# Nanobody substitutions against a bacterial GIY-YIG nuclease family protein

The target is a bacterial GIY-YIG nuclease family protein.

Target sequence: MRTCYVYILSSQTRTLYVGVTSDLSRRMAEHRAKIGSRFAAKYNVTRLVHVESFDSISEAIIREKQIKGWRRSKKLALIRMHNPRWRDLADEP

Starting nanobody, numbered sequentially along the chain: EVQLVESGGGLVQPGGSLRLSCAASGRTSDVFFLGWFRQAPGKGRELVASIDSDNGRTYYPDSVEGRFTISRDNAKRMVYLQMNSLRAEDTAVYYCAAPSEDNVDPDSFYWGQGTQVTVSS

Structure prediction before any mutation:
Amino acid sequence: MRTCYVYILSSQTRTLYVGVTSDLSRRMAEHRAKIGSRFAAKYNVTRLVHVESFDSISEAIIREKQIKGWRRSKKLALIRMHNPRWRDLADEP
Amino acid sequence: EVQLVESGGGLVQPGGSLRLSCAASGRTSDVFFLGWFRQAPGKGRELVASIDSDNGRTYYPDSVEGRFTISRDNAKRMVYLQMNSLRAEDTAVYYCAAPSEDNVDPDSFYWGQGTQVTVSS
Repeated sequence: MRTCYVYILSSQTRTLYVGVTSDLSRRMAEHRAKIGSRFAAKYNVTRLVHVESFDSISEAIIREKQIKGWRRSKKLALIRMHNPRWRDLADEP
Repeated sequence: EVQLVESGGGLVQPGGSLRLSCAASGRTSDVFFLGWFRQAPGKGRELVASIDSDNGRTYYPDSVEGRFTISRDNAKRMVYLQMNSLRAEDTAVYYCAAPSEDNVDPDSFYWGQGTQVTVSS
């Protein structure tokens, strides 16, 4: 079984990036080294503010596309509901 | 502006059940998520259930997964929390809440007044 993740990154000014990966740790390291996405590198979008886990890559891709299509206000509301302190989830146990 | 009013709290024995209700009123068109938070004495508020207002997708932390169920009745503008297999550690004030769109304080929430749930043998 291979866990897949849909995630949201945030800059300090709350510019958001939505992604999907099967290796969250490596993907976060790539974003911090500014090699994972030109958008994320340009705007310093590196804080991991939201994560959802999936057992199926097909379900993860569907969810990622749903979230990408949301208005910014709904993306912010999702994060605020589950991570109101805007903590970097990559730094948590 | 959104108003949230909770009801249904009370005293229950371990293993028992309670159903909390949250009546939502006001300008709810931009309320994308509704949820239940709880606060035990001396602790911070923690999310115990949420529901996406558009598609009904739910979330539960591990501490209540399988025991608590959030649901909604859009016609009545109600959100419910069914709490089963209650334990002493579930004792808390339970709040209905939603993130607000507030340009002055982007981290603000609409909160209800809270309803006490006490699980005691």

All structures and effects on binding described here are computational predictions, not measurements.

## The surface around target Ala77, Arg80 and Met81

The first variant combines F33L, S100L and F109P, and the modelled interaction gets much weaker. In the starting design, our baseline, binder Phe33 in CDR1 rests against target Trp70, Lys74, Ala77 and Leu78. In CDR3, Phe109 covers target Arg80, Met81 and Pro84, while Ser100 makes a backbone hydrogen bond to Arg80. The variant cannot be placed reliably, plausibly because both aromatic rings are gone.

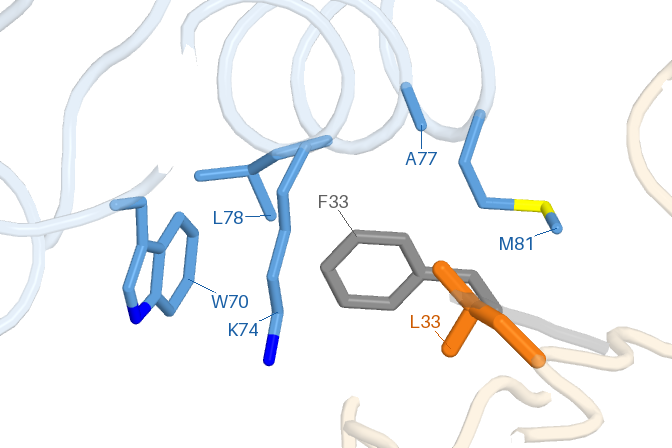
F33L laid onto the baseline pose, with the old side chain gray, the new one orange and target residues including Trp70, Leu78 and Met81 blue. The close-ups each come from a single predicted structure, whose polar contacts are dashed; a bond that most other predictions lack is treated as absent in the text.

D52S, D107R and F109V together are expected to hurt badly, and yield no dependable binding arrangement. Serine cannot keep binder Asp52's salt bridge to target Lys74, valine offers less surface than Phe109, and Arg107 would bring positive charge near target Arg14 and Arg80. Any of these could contribute.

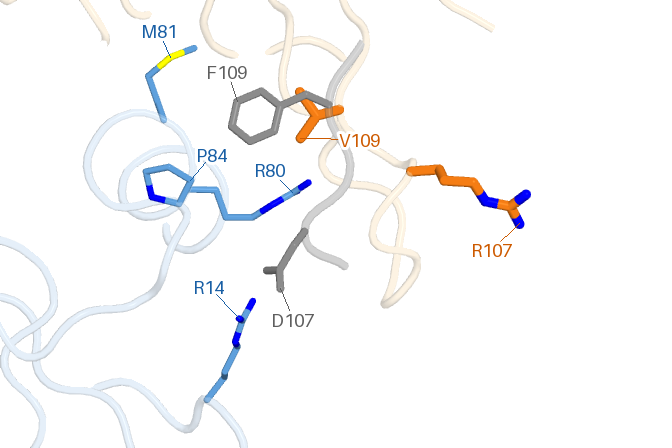
F109V and D107R laid onto the baseline pose, beside target Arg14, Arg80, Met81 and Pro84.

With P99A and P106V, the modelled interaction is far weaker. Binder Pro99 lies against target Ala77, Arg80 and Met81, and Pro106 makes a backbone hydrogen bond to Arg80. Proline restricts the backbone, so these replacements may alter the shape of CDR3, but the predicted complex is too uncertain to show how.

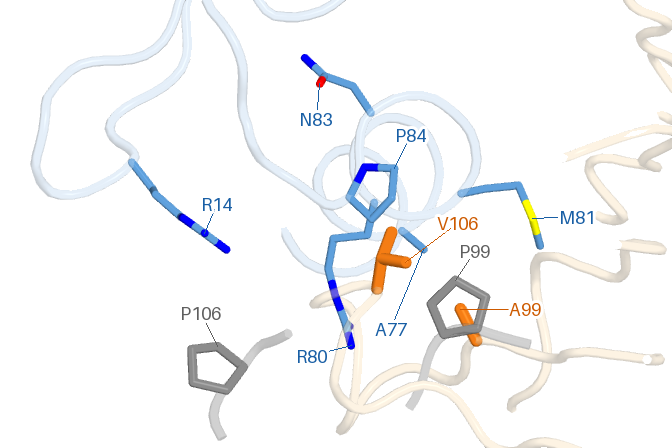
P106V and P99A laid onto the baseline pose, near target Arg14, Ala77, Arg80 and Met81.

Pairing F33H with L34F is expected to hurt greatly, leaving the binder's placement unresolved. Histidine is more polar than phenylalanine and may suit target Trp70 and Leu78 poorly. Binder Leu34 only grazes target Met81, so enlarging it might instead disturb the nanobody's own core.

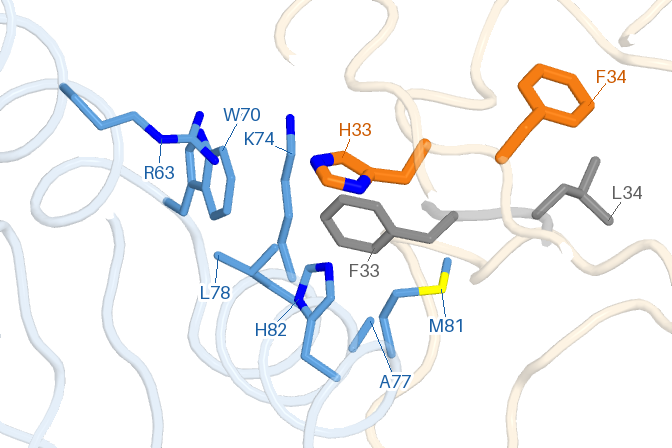
F33H and L34F with target residues including Trp70, Leu78 and Met81.

S100A with P106L makes the modelled interaction stronger. Both positions keep their backbone hydrogen bonds to target Arg80, as such bonds need no particular side chain. Binder Leu106 now leans on target Arg14, and elsewhere binder Asp30 gains a salt bridge to target Arg71. Either contact may account for the gain. Both substitutions enter the baseline.

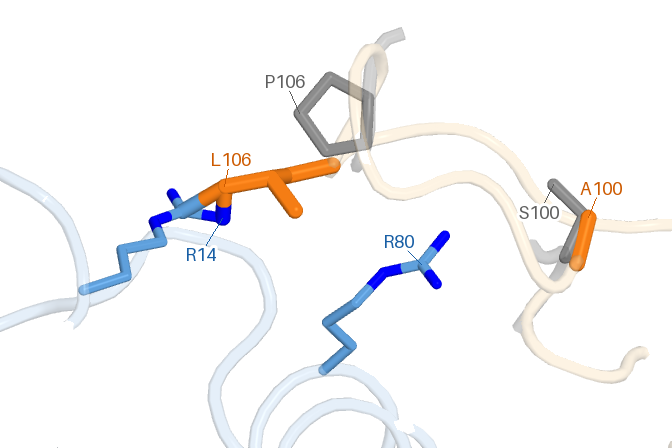
P106L and S100A beside target Arg14 and Arg80.

## Target His82 and the CDR3 contacts

Next come S50N and L106Y, which greatly weaken the modelled interaction. In CDR2, Asn50 retains serine's contact with target Met81 and hydrogen bond to His82, so those contacts explain little. Binder Tyr106 merely brushes target Arg14 and Arg80, losing the packing and backbone bond that leucine had. The bridge from binder Asp30 to target Arg71 also disappears.

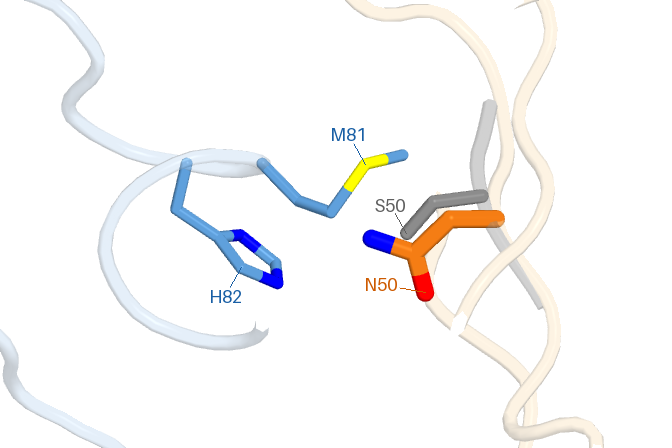
S50N beside target Met81 and His82.

F32L, P99W and A100Q are expected to hurt severely, and no trustworthy complex emerges. Binder Phe32 spans target Arg71, Ser73, Lys74 and Ala77, a stretch that leucine may cover less well. Tryptophan may also be too bulky for Pro99's place against the target helix, though the substitutions cannot be judged separately.

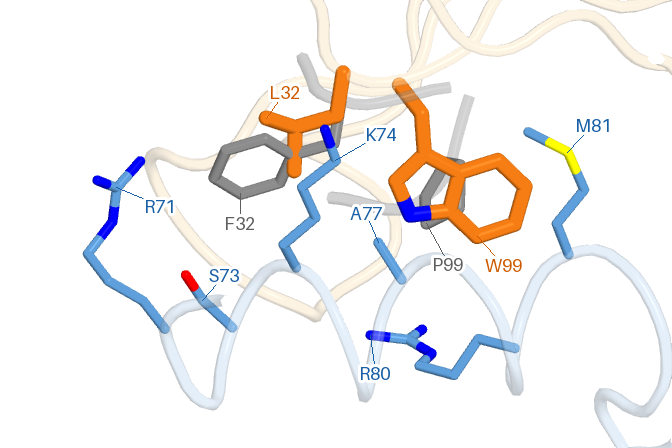
F32L and P99W with target Arg71, Ser73, Lys74, Ala77, Arg80 and Met81.

Combining P99L with L106Y leaves the modelled interaction much weaker, with no settled placement. Leucine reaches farther than proline and could crowd target Ala77, Arg80 and Met81. Binder Tyr106 again replaces the leucine that meets target Arg14, which makes it a suspect, although it has not been changed alone.

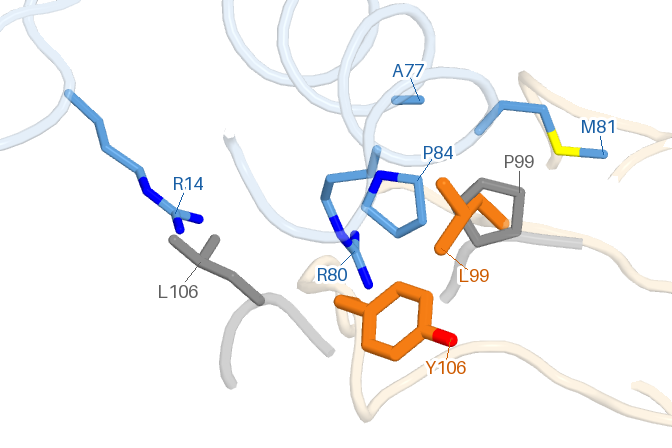
L106Y and P99L laid onto the baseline pose, near target Arg14, Ala77, Arg80 and Met81.

For D30F with S50A, the prediction is a far weaker interaction. Binder Phe30 loses the salt bridge to target Arg71 and finds no lasting substitute. Ala50 lacks the hydroxyl that can bond to target His82, and it loses contact with Met81 too. The binder shifts, separating its Tyr59 from target His82 and its Pro99 from target Arg80.

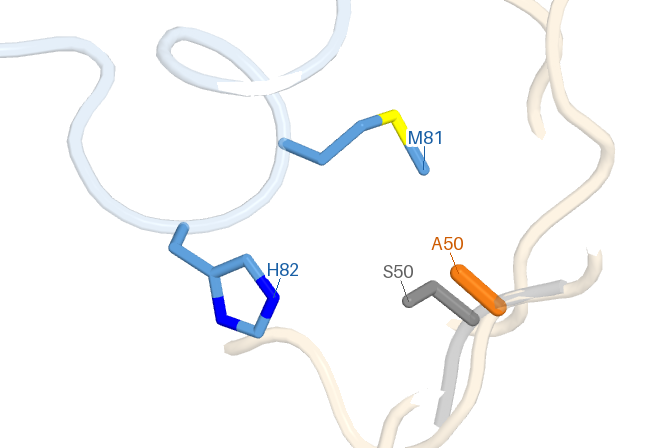
S50A beside target Met81 and His82.

P99V, A100S and L106E together are expected to help. The substituted positions actually lose contacts: Val99 keeps only target Ala77, Ser100 has no steady partner, and Glu106 just skims target Arg80. Binder Asp30 also gives up its salt bridge.

The gains lie elsewhere in CDR3, where Glu101 pairs with target Arg71 and Val104 settles onto target Leu76 and Ala77. This suggests that the loop reseats itself along the helix, and the added negative charge may also suit this arginine-rich surface. A substitution can thus matter through its neighbours. All three are carried into the baseline.

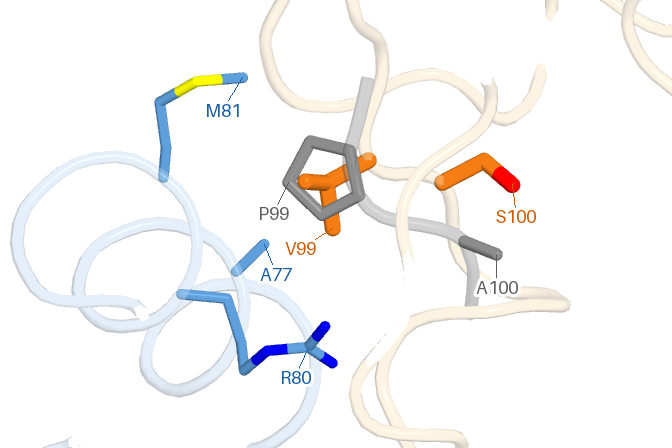
P99V and A100S beside target Ala77, Arg80 and Met81.

## The helix face around target Ser73, Lys74 and Leu78

F32Y and V104I leave the modelled interaction essentially unchanged. Binder Tyr32 keeps the ring's contacts with target Ser73, Lys74 and Ala77 and adds a hydrogen bond to Ser73. Ile104 preserves valine's contacts and adds packing against target Arg80. Extra contacts need not bring a benefit, perhaps because a surface hydrogen bond only replaces one with water. Neither substitution is kept.

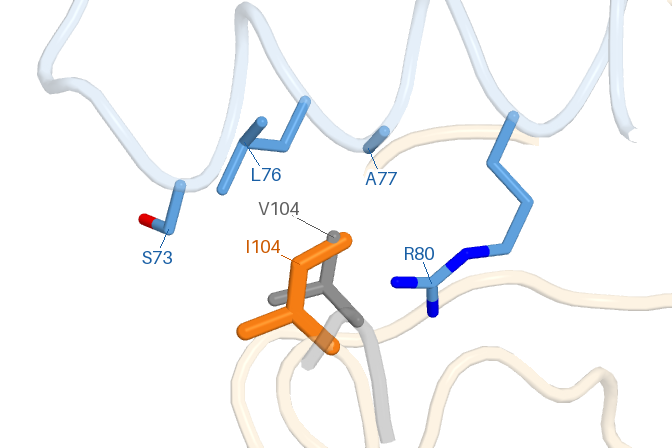
V104I beside target Ser73, Leu76, Ala77 and Arg80.

F33H, this time with N55Y, is expected to hurt greatly and gives no reliable pose. Binder Asn55 has only glancing contact with target Arg63 and Gln66, whereas Phe33 sits among target Trp70, Lys74, Ala77, Leu78 and Met81. A repeated loss with a different partner points toward histidine as the problem, without proving it.

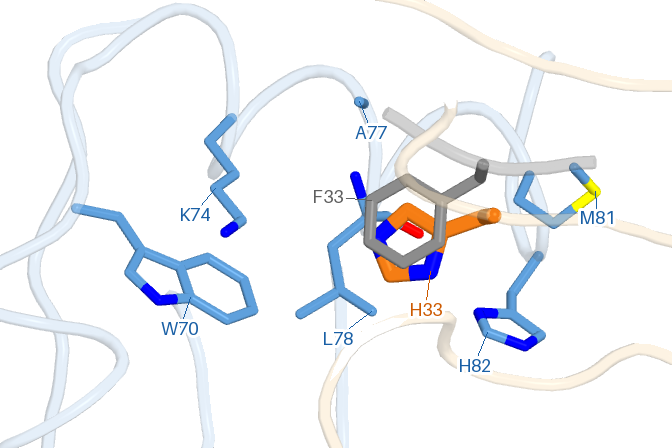
F33H among target Trp70, Lys74, Ala77, Leu78, Met81 and His82.

With F33L and S50T, the modelled interaction weakens sharply. Binder Thr50 preserves serine's contacts, but Leu33 reaches only target Leu78 and Met81, leaving Trp70, Lys74 and Ala77. Binder Asp52 and Asp54 lose their salt bridges to target Lys74, and new contacts, including Asp52 with target Arg63, do not compensate. Hydrophobicity alone seems insufficient at position 33, where the ring may also help position the target lysine.

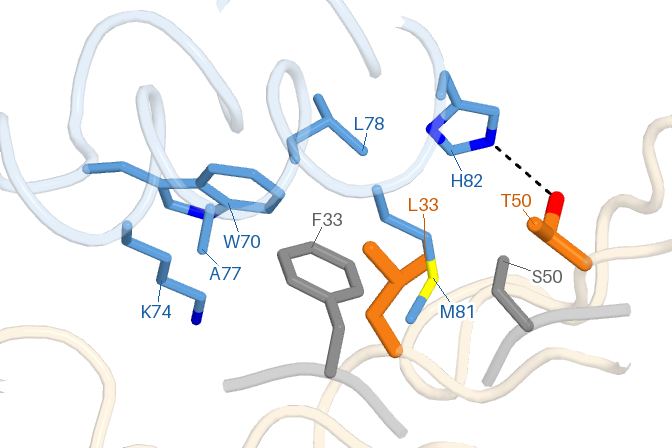
F33L and S50T with target residues including Lys74, Leu78, Met81 and His82.

The combination of F33M, S50T and D54T is expected to hurt badly, and its docking is uncertain. Methionine is nonpolar but flexible, lacking the flat face of binder Phe33. Threonine at 54 also removes a charge that paired with target Lys74, so both packing and electrostatics may suffer.

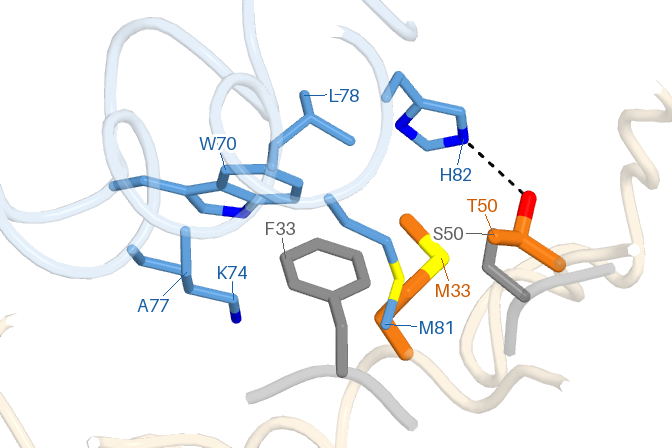
F33M and S50T with target residues including Trp70, Lys74, Met81 and His82.

## Either side of target Met81

G35A, S108P and F109H make the modelled interaction far weaker. Binder Ala35, like glycine, scarcely meets target Met81. Pro108 loses serine's backbone hydrogen bond to target Arg80, and His109 fails to hold phenylalanine's place on Arg80, Met81 and Pro84. The effects spread, as binder Ser50 loses its bond to target His82 and binder Val104 leaves target Ala77. This end of CDR3 may therefore support the wider interface.

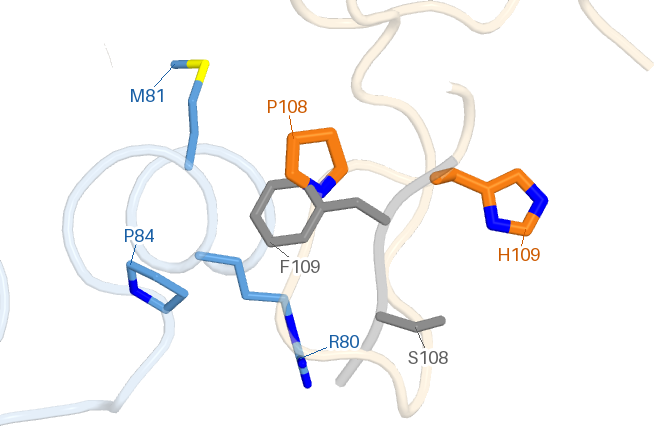
F109H and S108P beside target Arg80, Met81 and Pro84.

S50E with S108Q is expected to hurt severely, with no convincing placement. Binder Ser50 fits against target Met81 and His82, where a long, charged glutamate may be hard to accommodate. Glutamine at 108 could in principle keep the backbone bond to target Arg80, but its share of the loss is unknown.

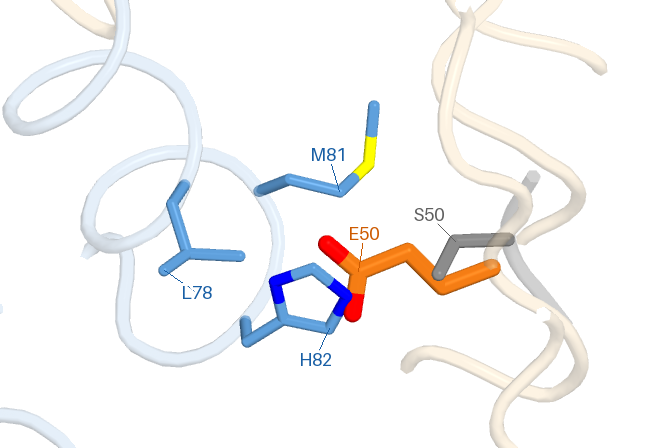
S50E laid onto the baseline pose, near target Leu78, Met81 and His82.

After F33D and N55D, the modelled interaction is much weaker and the pose is undetermined. Although the target has several basic residues nearby, binder Asp33 would face target Trp70, Leu78 and Met81. Burying a charge against such nonpolar groups is generally costly.

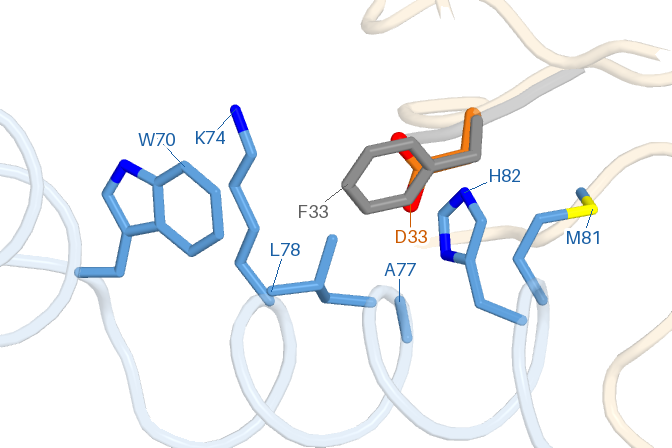
F33D laid onto the baseline pose, among target residues including Trp70, Lys74, Leu78 and Met81.

F33W and V99F greatly weaken the modelled interaction. The binder adopts a different pose, with Trp33 against target Ile57 and Ile61 and hydrogen-bonded to Ser58. Binder Phe99 meets target Val20, Ile57 and Ile61 instead of Ala77. One or both larger side chains probably fit the original site poorly.

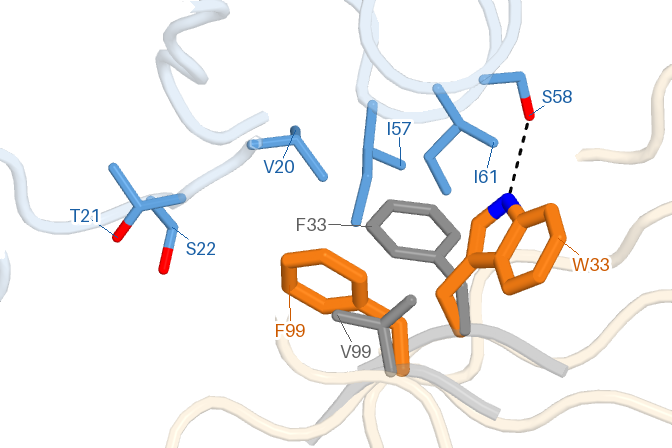
F33W and V99F with the baseline binder laid onto the new pose, near target Val20, Ile57, Ser58 and Ile61.

## The whole interface

The best design is the baseline produced by P99V, A100S and L106E, whose modelled interaction is far stronger than the starting nanobody's. Because position 100 returns to serine, its net substitutions are P99V and P106E.

Final sequence: EVQLVESGGGLVQPGGSLRLSCAASGRTSDVFFLGWFRQAPGKGRELVASIDSDNGRTYYPDSVEGRFTISRDNAKRMVYLQMNSLRAEDTAVYYCAAVSEDNVDEDSFYWGQGTQVTVSS

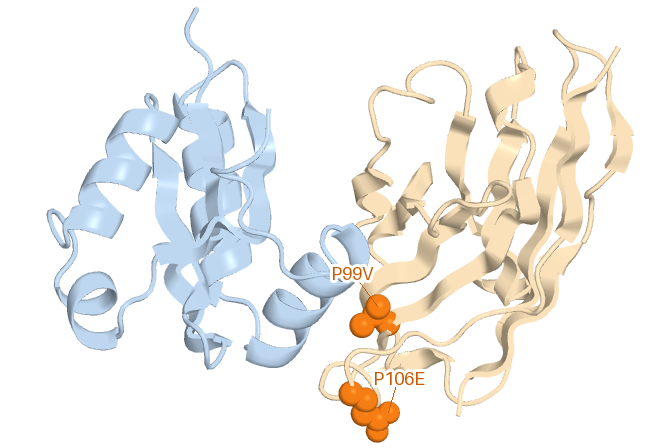
The final complex, with the target pale blue, the binder pale orange and side chains that differ from the start as orange spheres.

The predictions favor a binder that covers the target helix from Ser73 to His82 with closely fitting nonpolar groups. On the binder, that means phenylalanine at 33 and 109, phenylalanine or tyrosine at 32, a compact valine at 99, and valine or isoleucine at 104. Binder Phe37, Leu47 and Tyr59 complete the cover over target Met81 and His82, although they were never varied.

Around this core, the predictions favor a small hydrogen-bonding serine at binder position 50, acidic residues at 52 and 54 for target Lys74, and glutamate at 101 for target Arg71. They also favor a CDR3 shape that lets positions 104 and 108 make backbone hydrogen bonds to target Arg80.

They argue against replacing binder Phe33 or Phe109, putting bulky residues at 99, changing Ser50, introducing proline at 108 or 109, and removing the acids beside target Lys74. Since every variant carries several substitutions, these preferences are inferences from the combined pattern.